Biochemist: The target is an aminopeptidase from Gammaproteobacteria.

Target sequence: MRKDKQKVIGEPMSDEQVAAFLNARPYADESVEQHILTRAYRGLRIEDFERFLVMFKAEGYDLNATDREGKTFLDTVRQHSRGEEYVAALEAAGAR

Starting minibinder: GSEYALELSEEGEEEIFEIFDEMIQEAKKNPKELEKIIKKKVKKLKKKGFTPEEIIDQKKQYFGSNYGKIQAAFDGDEKLFDAFEDLFWEFVAQ

Co-folded model of the target and the binder:
Amino acid sequence: MRKDKQKVIGEPMSDEQVAAFLNARPYADESVEQHILTRAYRGLRIEDFERFLVMFKAEGYDLNATDREGKTFLDTVRQHSRGEEYVAALEAAGAR
Amino acid sequence: GSEYALELSEEGEEEIFEIFDEMIQEAKKNPKELEKIIKKKVKKLKKKGFTPEEIIDQKKQYFGSNYGKIQAAFDGDEKLFDAFEDLFWEFVAQ
């Protein structure tokens, strides 16, 4: 019954660990931005993802790069039923 | 019935992290069996009562706590890492 009411903050990733996601590269003909965003989305908690987005933009990557079907990463995340926090973070960073 | 909440206890967290450890080590040892390994381990988690939501949340927590171990296990094999991530996500969502 007693579930932890305090948010037990998992240890935040270091800046180096978060920045390492920027080094991911596709081996196929996927866009670099789409690949990096997918890896970060799947691997980072929302708080680390927000820090990641700052770094992603600072490196000059296009948050609105499209996949082969013309969809932005935000379009993809909006289809996920549990992606609402990530949608909000992407929008705040300038995704469309 | 299930009068207990489906909230993770400390023992439940240790159990699911142990299965994540096994999954990664087995994938490293037998990369040609990757799909079979992931399917089996995700099915095991679901049979133990973990929901897809719990598995995804715990996997993200596991990444934060064990990032260096995961990176070392795949040691620059981007193809294996991508395949692991794609298959994990696919089987959890089923």

Structural biologist: Every structure and every effect on binding here is computed rather than measured.

Biochemist: Can the binder substitutions E78D, K79R and D86P together be regarded as beneficial for engaging the target?

Structural biologist: No, they are predicted to be detrimental. In the binder's fourth helix, Glu78 and Asp86 originally form salt bridges with target Arg39 and Arg42, respectively, while Lys79 rests against target Tyr27. The variant cannot be placed reliably. Proline removes a charge and may disrupt the helix, but its effect isn't isolated. The starting design remains our baseline.

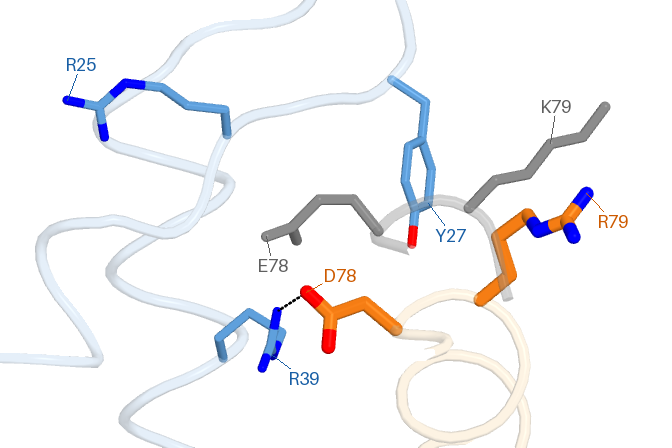
E78D and K79R near target Arg25, Tyr27 and Arg39, with old side chains gray, new ones orange and target residues blue. Each close-up shows one of several predicted models, with close polar atoms joined by dashes; the discussion ignores those that don't recur across predictions.

Biochemist: How do L8F, K60F and F81Y affect affinity?

Structural biologist: They have no discernible predicted effect. On the binder's third helix, Phe60 still lies against target Leu44 and Arg45 but loses lysine's hydrogen bonds to the target's Tyr41 backbone and Tyr86. Binder loop residue Phe8 gains contact with target Arg2, Asp4 and Lys5, and position 81 stays against target Arg39. Gains and losses may cancel, and none of these substitutions is kept.

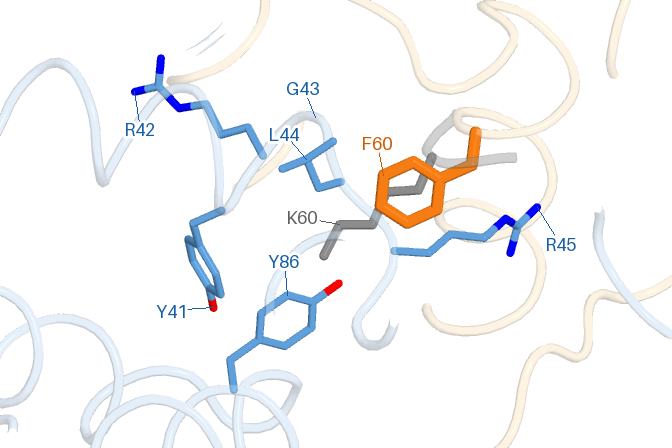
K60F beside target residues Tyr41 through Arg45 and Tyr86.

Biochemist: Are G1S, K60R and Y67F favourable or unfavourable for binding?

Structural biologist: Favourable in the prediction, so they enter the baseline. Binder Arg60 keeps the hydrogen bonds to the target's Tyr41 backbone and Tyr86, and now also leans on Tyr86. Further along the third helix, Phe67 keeps target Phe21 and trades Ala20 for Met13, a suitable partner for a nonpolar ring. Binder Ser1 makes no lasting contact. The binder also shifts, and no single substitution can take the credit.

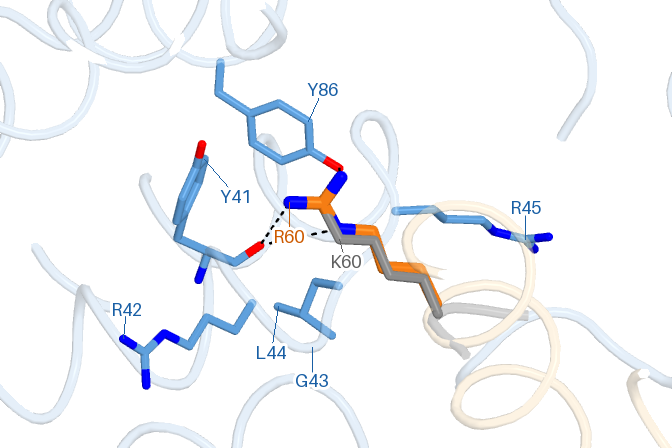
K60R with target Tyr41, Leu44, Arg45 and Tyr86.

Biochemist: Can G68N be considered beneficial?

Structural biologist: No, it is predicted to be inconsequential. This third-helix glycine only grazes target Gln17, and asparagine finds no steady partner as the binder shifts. Its amide apparently adds nothing, so glycine stays.

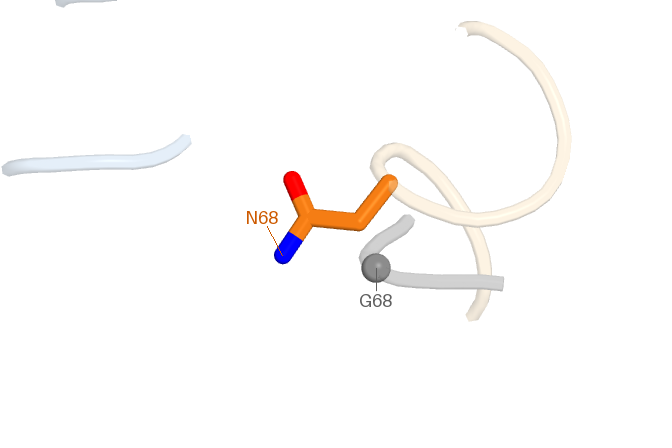
G68N, with no target residue close enough to be drawn.

Biochemist: What do Y4N, K59D and D82Y do to affinity?

Structural biologist: Predicted affinity decreases, and the baseline stands. Binder Lys59, in the third helix, hydrogen-bonds to the backbone of target Arg42, which aspartate hardly reaches. In the fourth helix, Tyr82 lies against target His35 and Arg39 but gives up Asp82's salt bridge to Arg39. Binder loop residue Asn4 merely brushes target Glu85. The lost polar interactions are plausible causes, though this round cannot separate them.

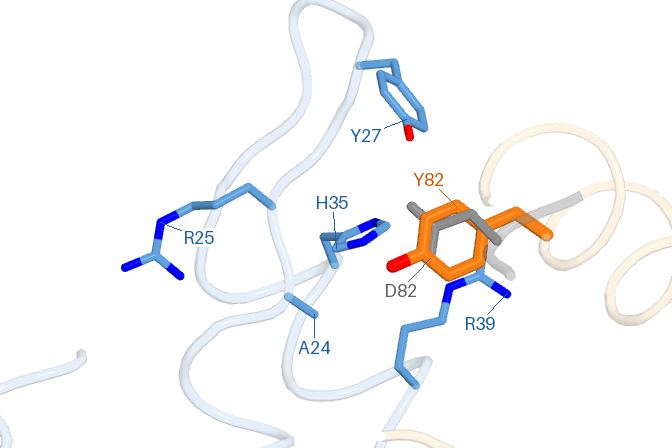
D82Y near target Tyr27, His35 and Arg39.

Biochemist: Is E78A favourable or unfavourable?

Structural biologist: Unfavourable, as modelled, so it is dropped. In this baseline, binder Glu78 only skims target Arg25, and alanine has no steady contact. The binder shifts, but so faint a contact doesn't explain the loss.

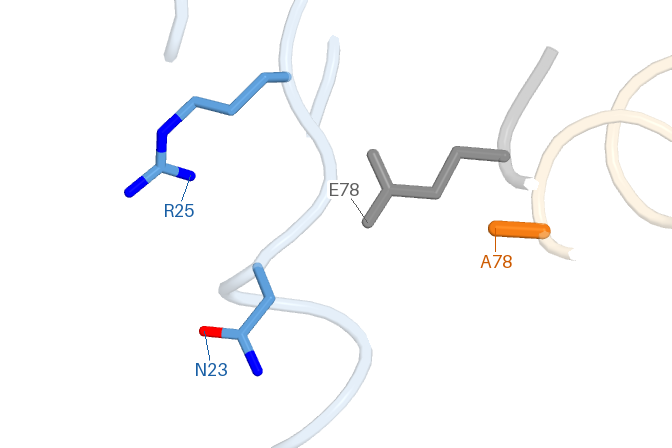
E78A near target Asn23 and Arg25.

Biochemist: Does L6V benefit engagement of the target?

Structural biologist: No, it looks inconsequential in the prediction. Neither leucine nor valine at this binder loop position holds on to the target, so there seems little for branching to alter. Leucine stays.

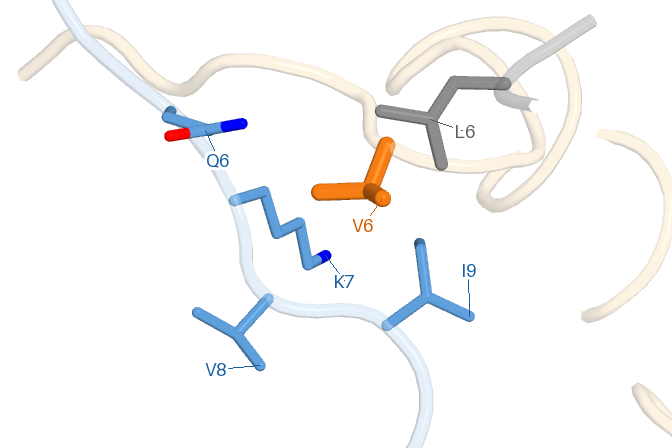
L6V near target Gln6 through Ile9, with the old binder laid onto the new pose.

Biochemist: What is the effect of A5D on affinity?

Structural biologist: No discernible effect is predicted. Alanine in the same binder loop has no stable partner, and the added negative charge finds none either. The baseline is unchanged.

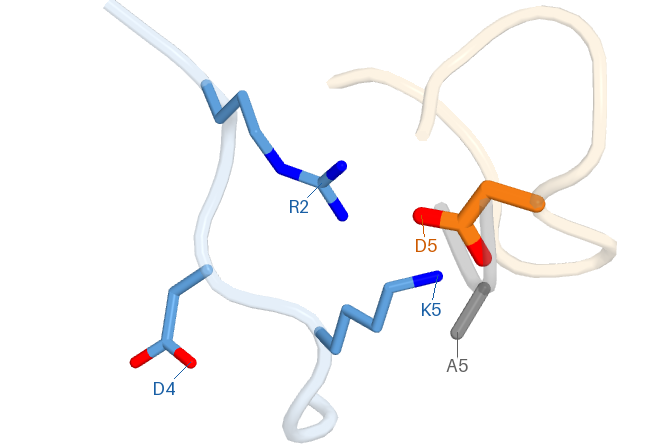
A5D near target Arg2, Asp4 and Lys5.

Biochemist: Would you call L6E favourable or unfavourable?

Structural biologist: Neither; it is modelled as neutral and isn't kept. Like leucine and valine, glutamate here makes no persistent target contact. The binder shifts and its Asp82 meets target Tyr27, without evident benefit.

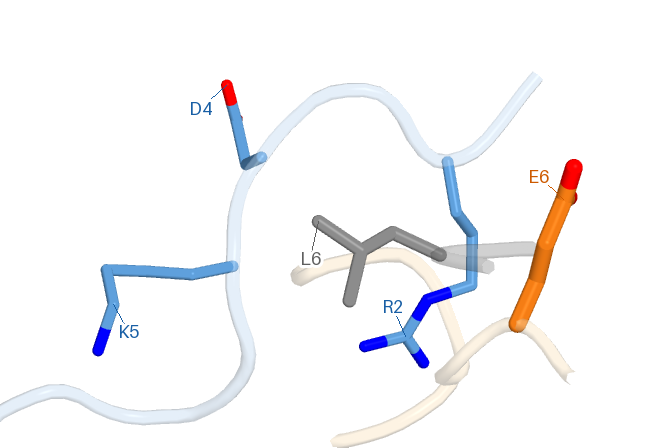
L6E near target Arg2, Asp4 and Lys5.

Biochemist: Can E85Y be regarded as beneficial?

Structural biologist: No, it is predicted to be strongly detrimental and is discarded. Binder Glu85, on the fourth helix, sits just within reach of target Arg39 and Arg42. With tyrosine there is no trustworthy bound arrangement, so its contacts are unknown. My inference is that a bulky, uncharged ring is a poor replacement for an acid beside these arginines.

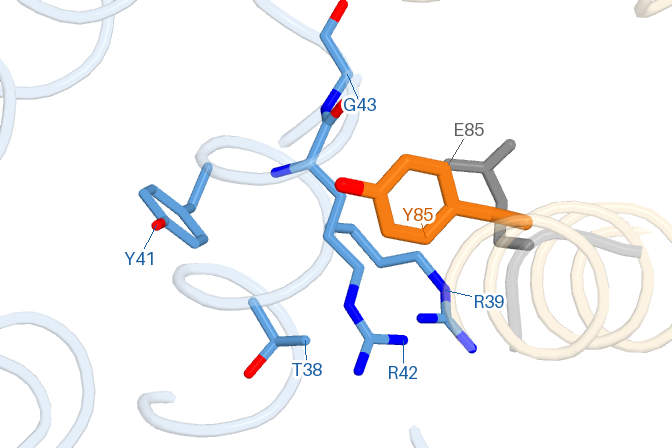
E85Y near target Arg39, Tyr41 and Arg42, with the variant laid onto the earlier design's pose.

Biochemist: How does W89D affect affinity?

Structural biologist: Computed affinity decreases, so tryptophan stays. Binder Trp89, also on the fourth helix, lies against target Tyr41 and Arg42. Aspartate replaces that packing with a salt bridge to Arg42. The binder shifts, gaining polar contacts elsewhere while its Arg60 loses packing against target Arg45. A charge pair apparently cannot replace the broad aromatic surface here.

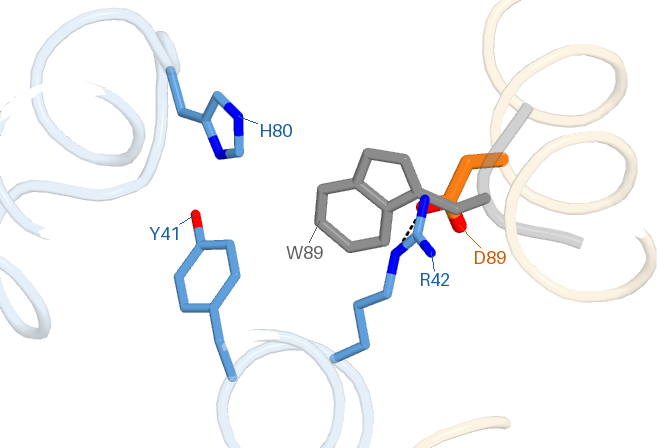
W89D beside target Tyr41, Arg42 and His80.

Biochemist: Is E85D favourable or unfavourable for binding?

Structural biologist: Favourable, by prediction, and it joins the baseline. Where glutamate scarcely reaches target Arg39 and Arg42, binder Asp85 nestles against both and forms salt bridges with them. The charge is the same, so the shorter side chain probably positions its carboxylate better. The binder also shifts, and its Glu53 gains a hydrogen bond to target Ser81, which may contribute.

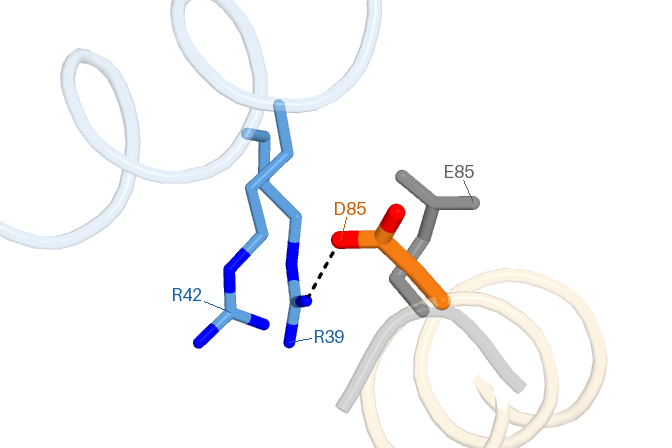
E85D with target Arg39 and Arg42.

Biochemist: Does E78Q help the binder engage?

Structural biologist: No, it is predicted to make little difference. Binder Glu78 now just brushes target Asn23, whereas glutamine settles against target Tyr27. Exchanging the charge for that contact brings no apparent gain, so glutamate remains.

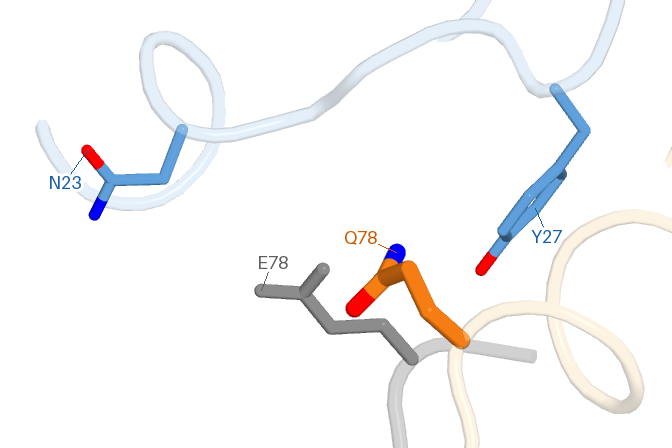
E78Q near target Asn23 and Tyr27.

Biochemist: What happens to affinity with Q61N?

Structural biologist: Predicted affinity increases, and the substitution is carried forward. Binder Gln61, on the third helix, rests against target Arg45, while the shorter asparagine only grazes target Lys7 and Arg45. Its own contacts don't explain the gain. The binder shifts, however, bringing its Arg60 and Phe63 against target Gly43, so a smaller residue may let the helix seat more closely.

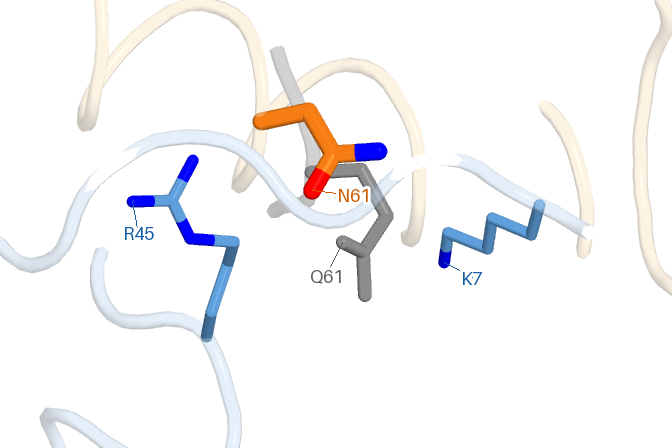
Q61N near target Lys7 and Arg45.

Biochemist: Is E78G favourable or unfavourable?

Structural biologist: Neither; the prediction is neutral, and the baseline holds. Binder Glu78 now lies against target Tyr27, which glycine hardly touches. That contact seems dispensable here. Alanine's earlier penalty arises in a different baseline, and the contacts offer no simple rule for this position.

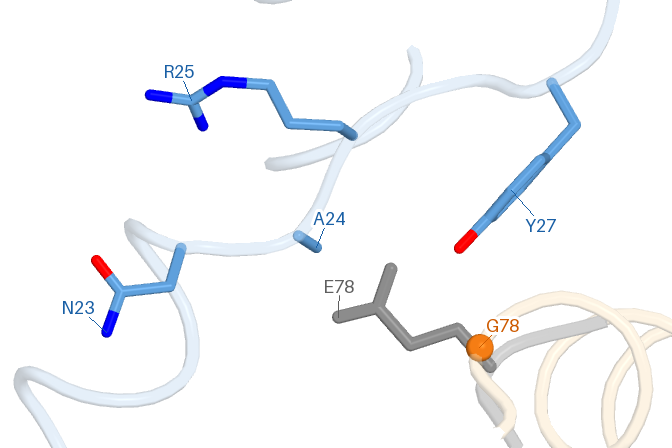
E78G near target Asn23, Ala24, Arg25 and Tyr27.

Biochemist: Can G64S be regarded as beneficial?

Structural biologist: Yes, it is predicted to be beneficial and becomes part of the baseline. Binder Gly64, in the third helix, makes only glancing contact with target Met13 and Arg45. Serine hydrogen-bonds to the backbone of target Glu11 and fits against Arg45 as the binder shifts. Its small hydroxyl-bearing side chain seems to span a gap that glycine leaves open.

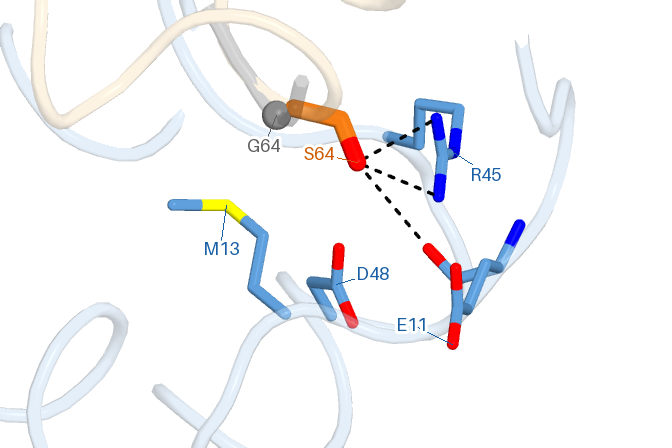
G64S with target Glu11, Met13, Arg45 and Asp48.

Biochemist: How does S65A affect affinity?

Structural biologist: There is no discernible change in the prediction, and it isn't adopted. Binder Ser65 lightly touches target Val8 and Ile9, while alanine has no regular partner. Neighbouring binder Ser64 also loses its hydrogen bond to target Glu11, which suggests that this bond alone doesn't account for the previous round's gain.

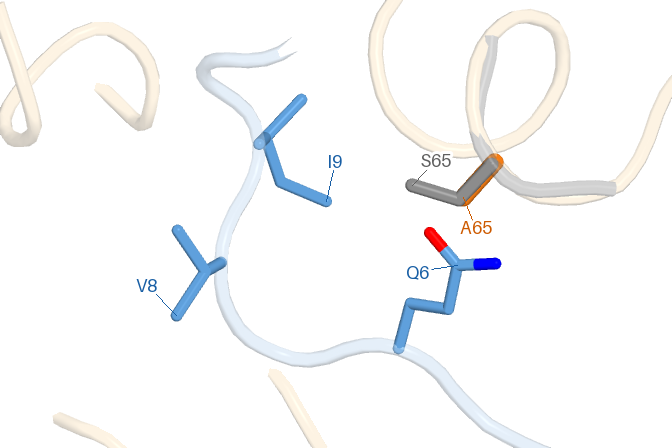
S65A near target Gln6, Val8 and Ile9.

Biochemist: Are A5V, E10H and R60K favourable or unfavourable together?

Structural biologist: Unfavourable, as computed, so they are left out. In the binder's first helix, His10 lies against target Lys5 but forfeits Glu10's salt bridge to target Arg2, while removing a like charge near target Asp4. Binder Lys60 keeps the hydrogen bonds to target Tyr41 and Tyr86, but loses arginine's bond to the Leu44 backbone and its packing against Gly43 and Tyr86. Binder position 5 remains unengaged. Either the lost salt bridge or the lost arginine contacts could be responsible.

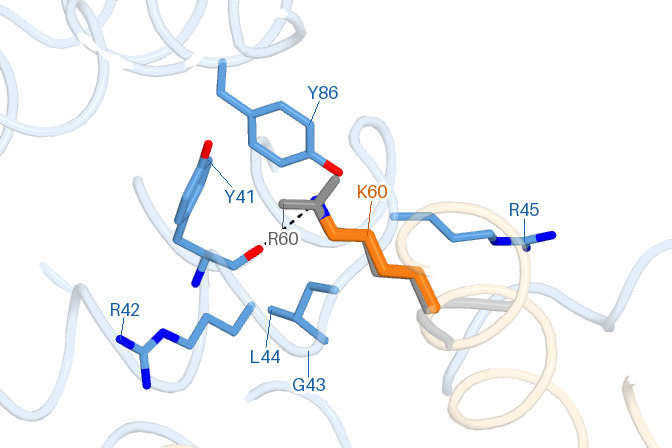
R60K beside target residues Tyr41 through Arg45 and Tyr86.

Biochemist: Which design is best overall?

Structural biologist: The one carrying G1S, K60R, Q61N, G64S, Y67F and E85D. It is predicted to bind far better than the starting design, with a confidently modelled interface.

Final sequence: SSEYALELSEEGEEEIFEIFDEMIQEAKKNPKELEKIIKKKVKKLKKKGFTPEEIIDQKRNYFSSNFGKIQAAFDGDEKLFDAFDDLFWEFVAQ

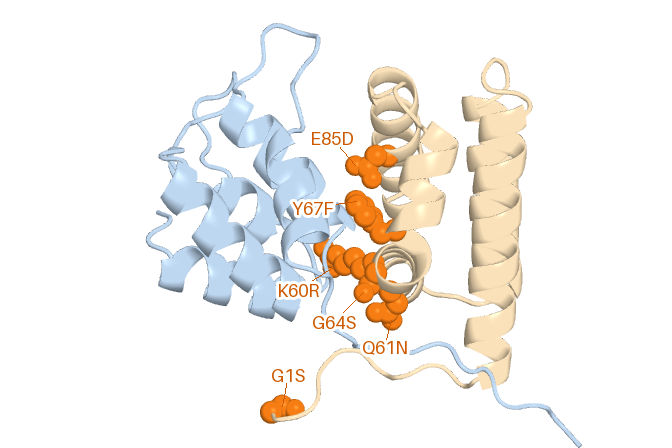
The whole final complex, with the target pale blue, the binder pale orange and side chains that differ from the start as orange spheres.

Biochemist: What does this target want from a binder?

Structural biologist: The predictions favour an interface carried by the binder's third and fourth helices. The fourth presents acids to the target's arginines: Asp82 pairs with target Arg39, and Asp85 and Asp86 with both Arg39 and Arg42. Length matters at position 85, where aspartate outperforms glutamate. Beside the acids, binder Trp89 supplies a large aromatic surface for target Tyr41, Arg42 and His80.

On the third helix, they favour hydrogen-bond donors facing the target's backbone: binder Lys59 to target Arg42, and Arg60 to target Tyr41 and Leu44. Compact polar residues suit binder positions 61 and 64, near target Arg45, while Phe67 offers a nonpolar ring to target Met13 and Phe21. The support for Lys59, Arg60, Phe67, Asp82 and Asp86 comes only from contacts and combined substitutions, so it is less certain.

The predictions argue against tyrosine at binder position 85, aspartate at 89 and, in the baseline where it appears, alanine at 78. They also disfavour combinations that remove the acid at 82 or put proline at 86. Single substitutions at binder positions 5, 6, 65 and 68 offer little; the modelled gains come from refining the fit of the helices that already face the target's arginine-rich surface.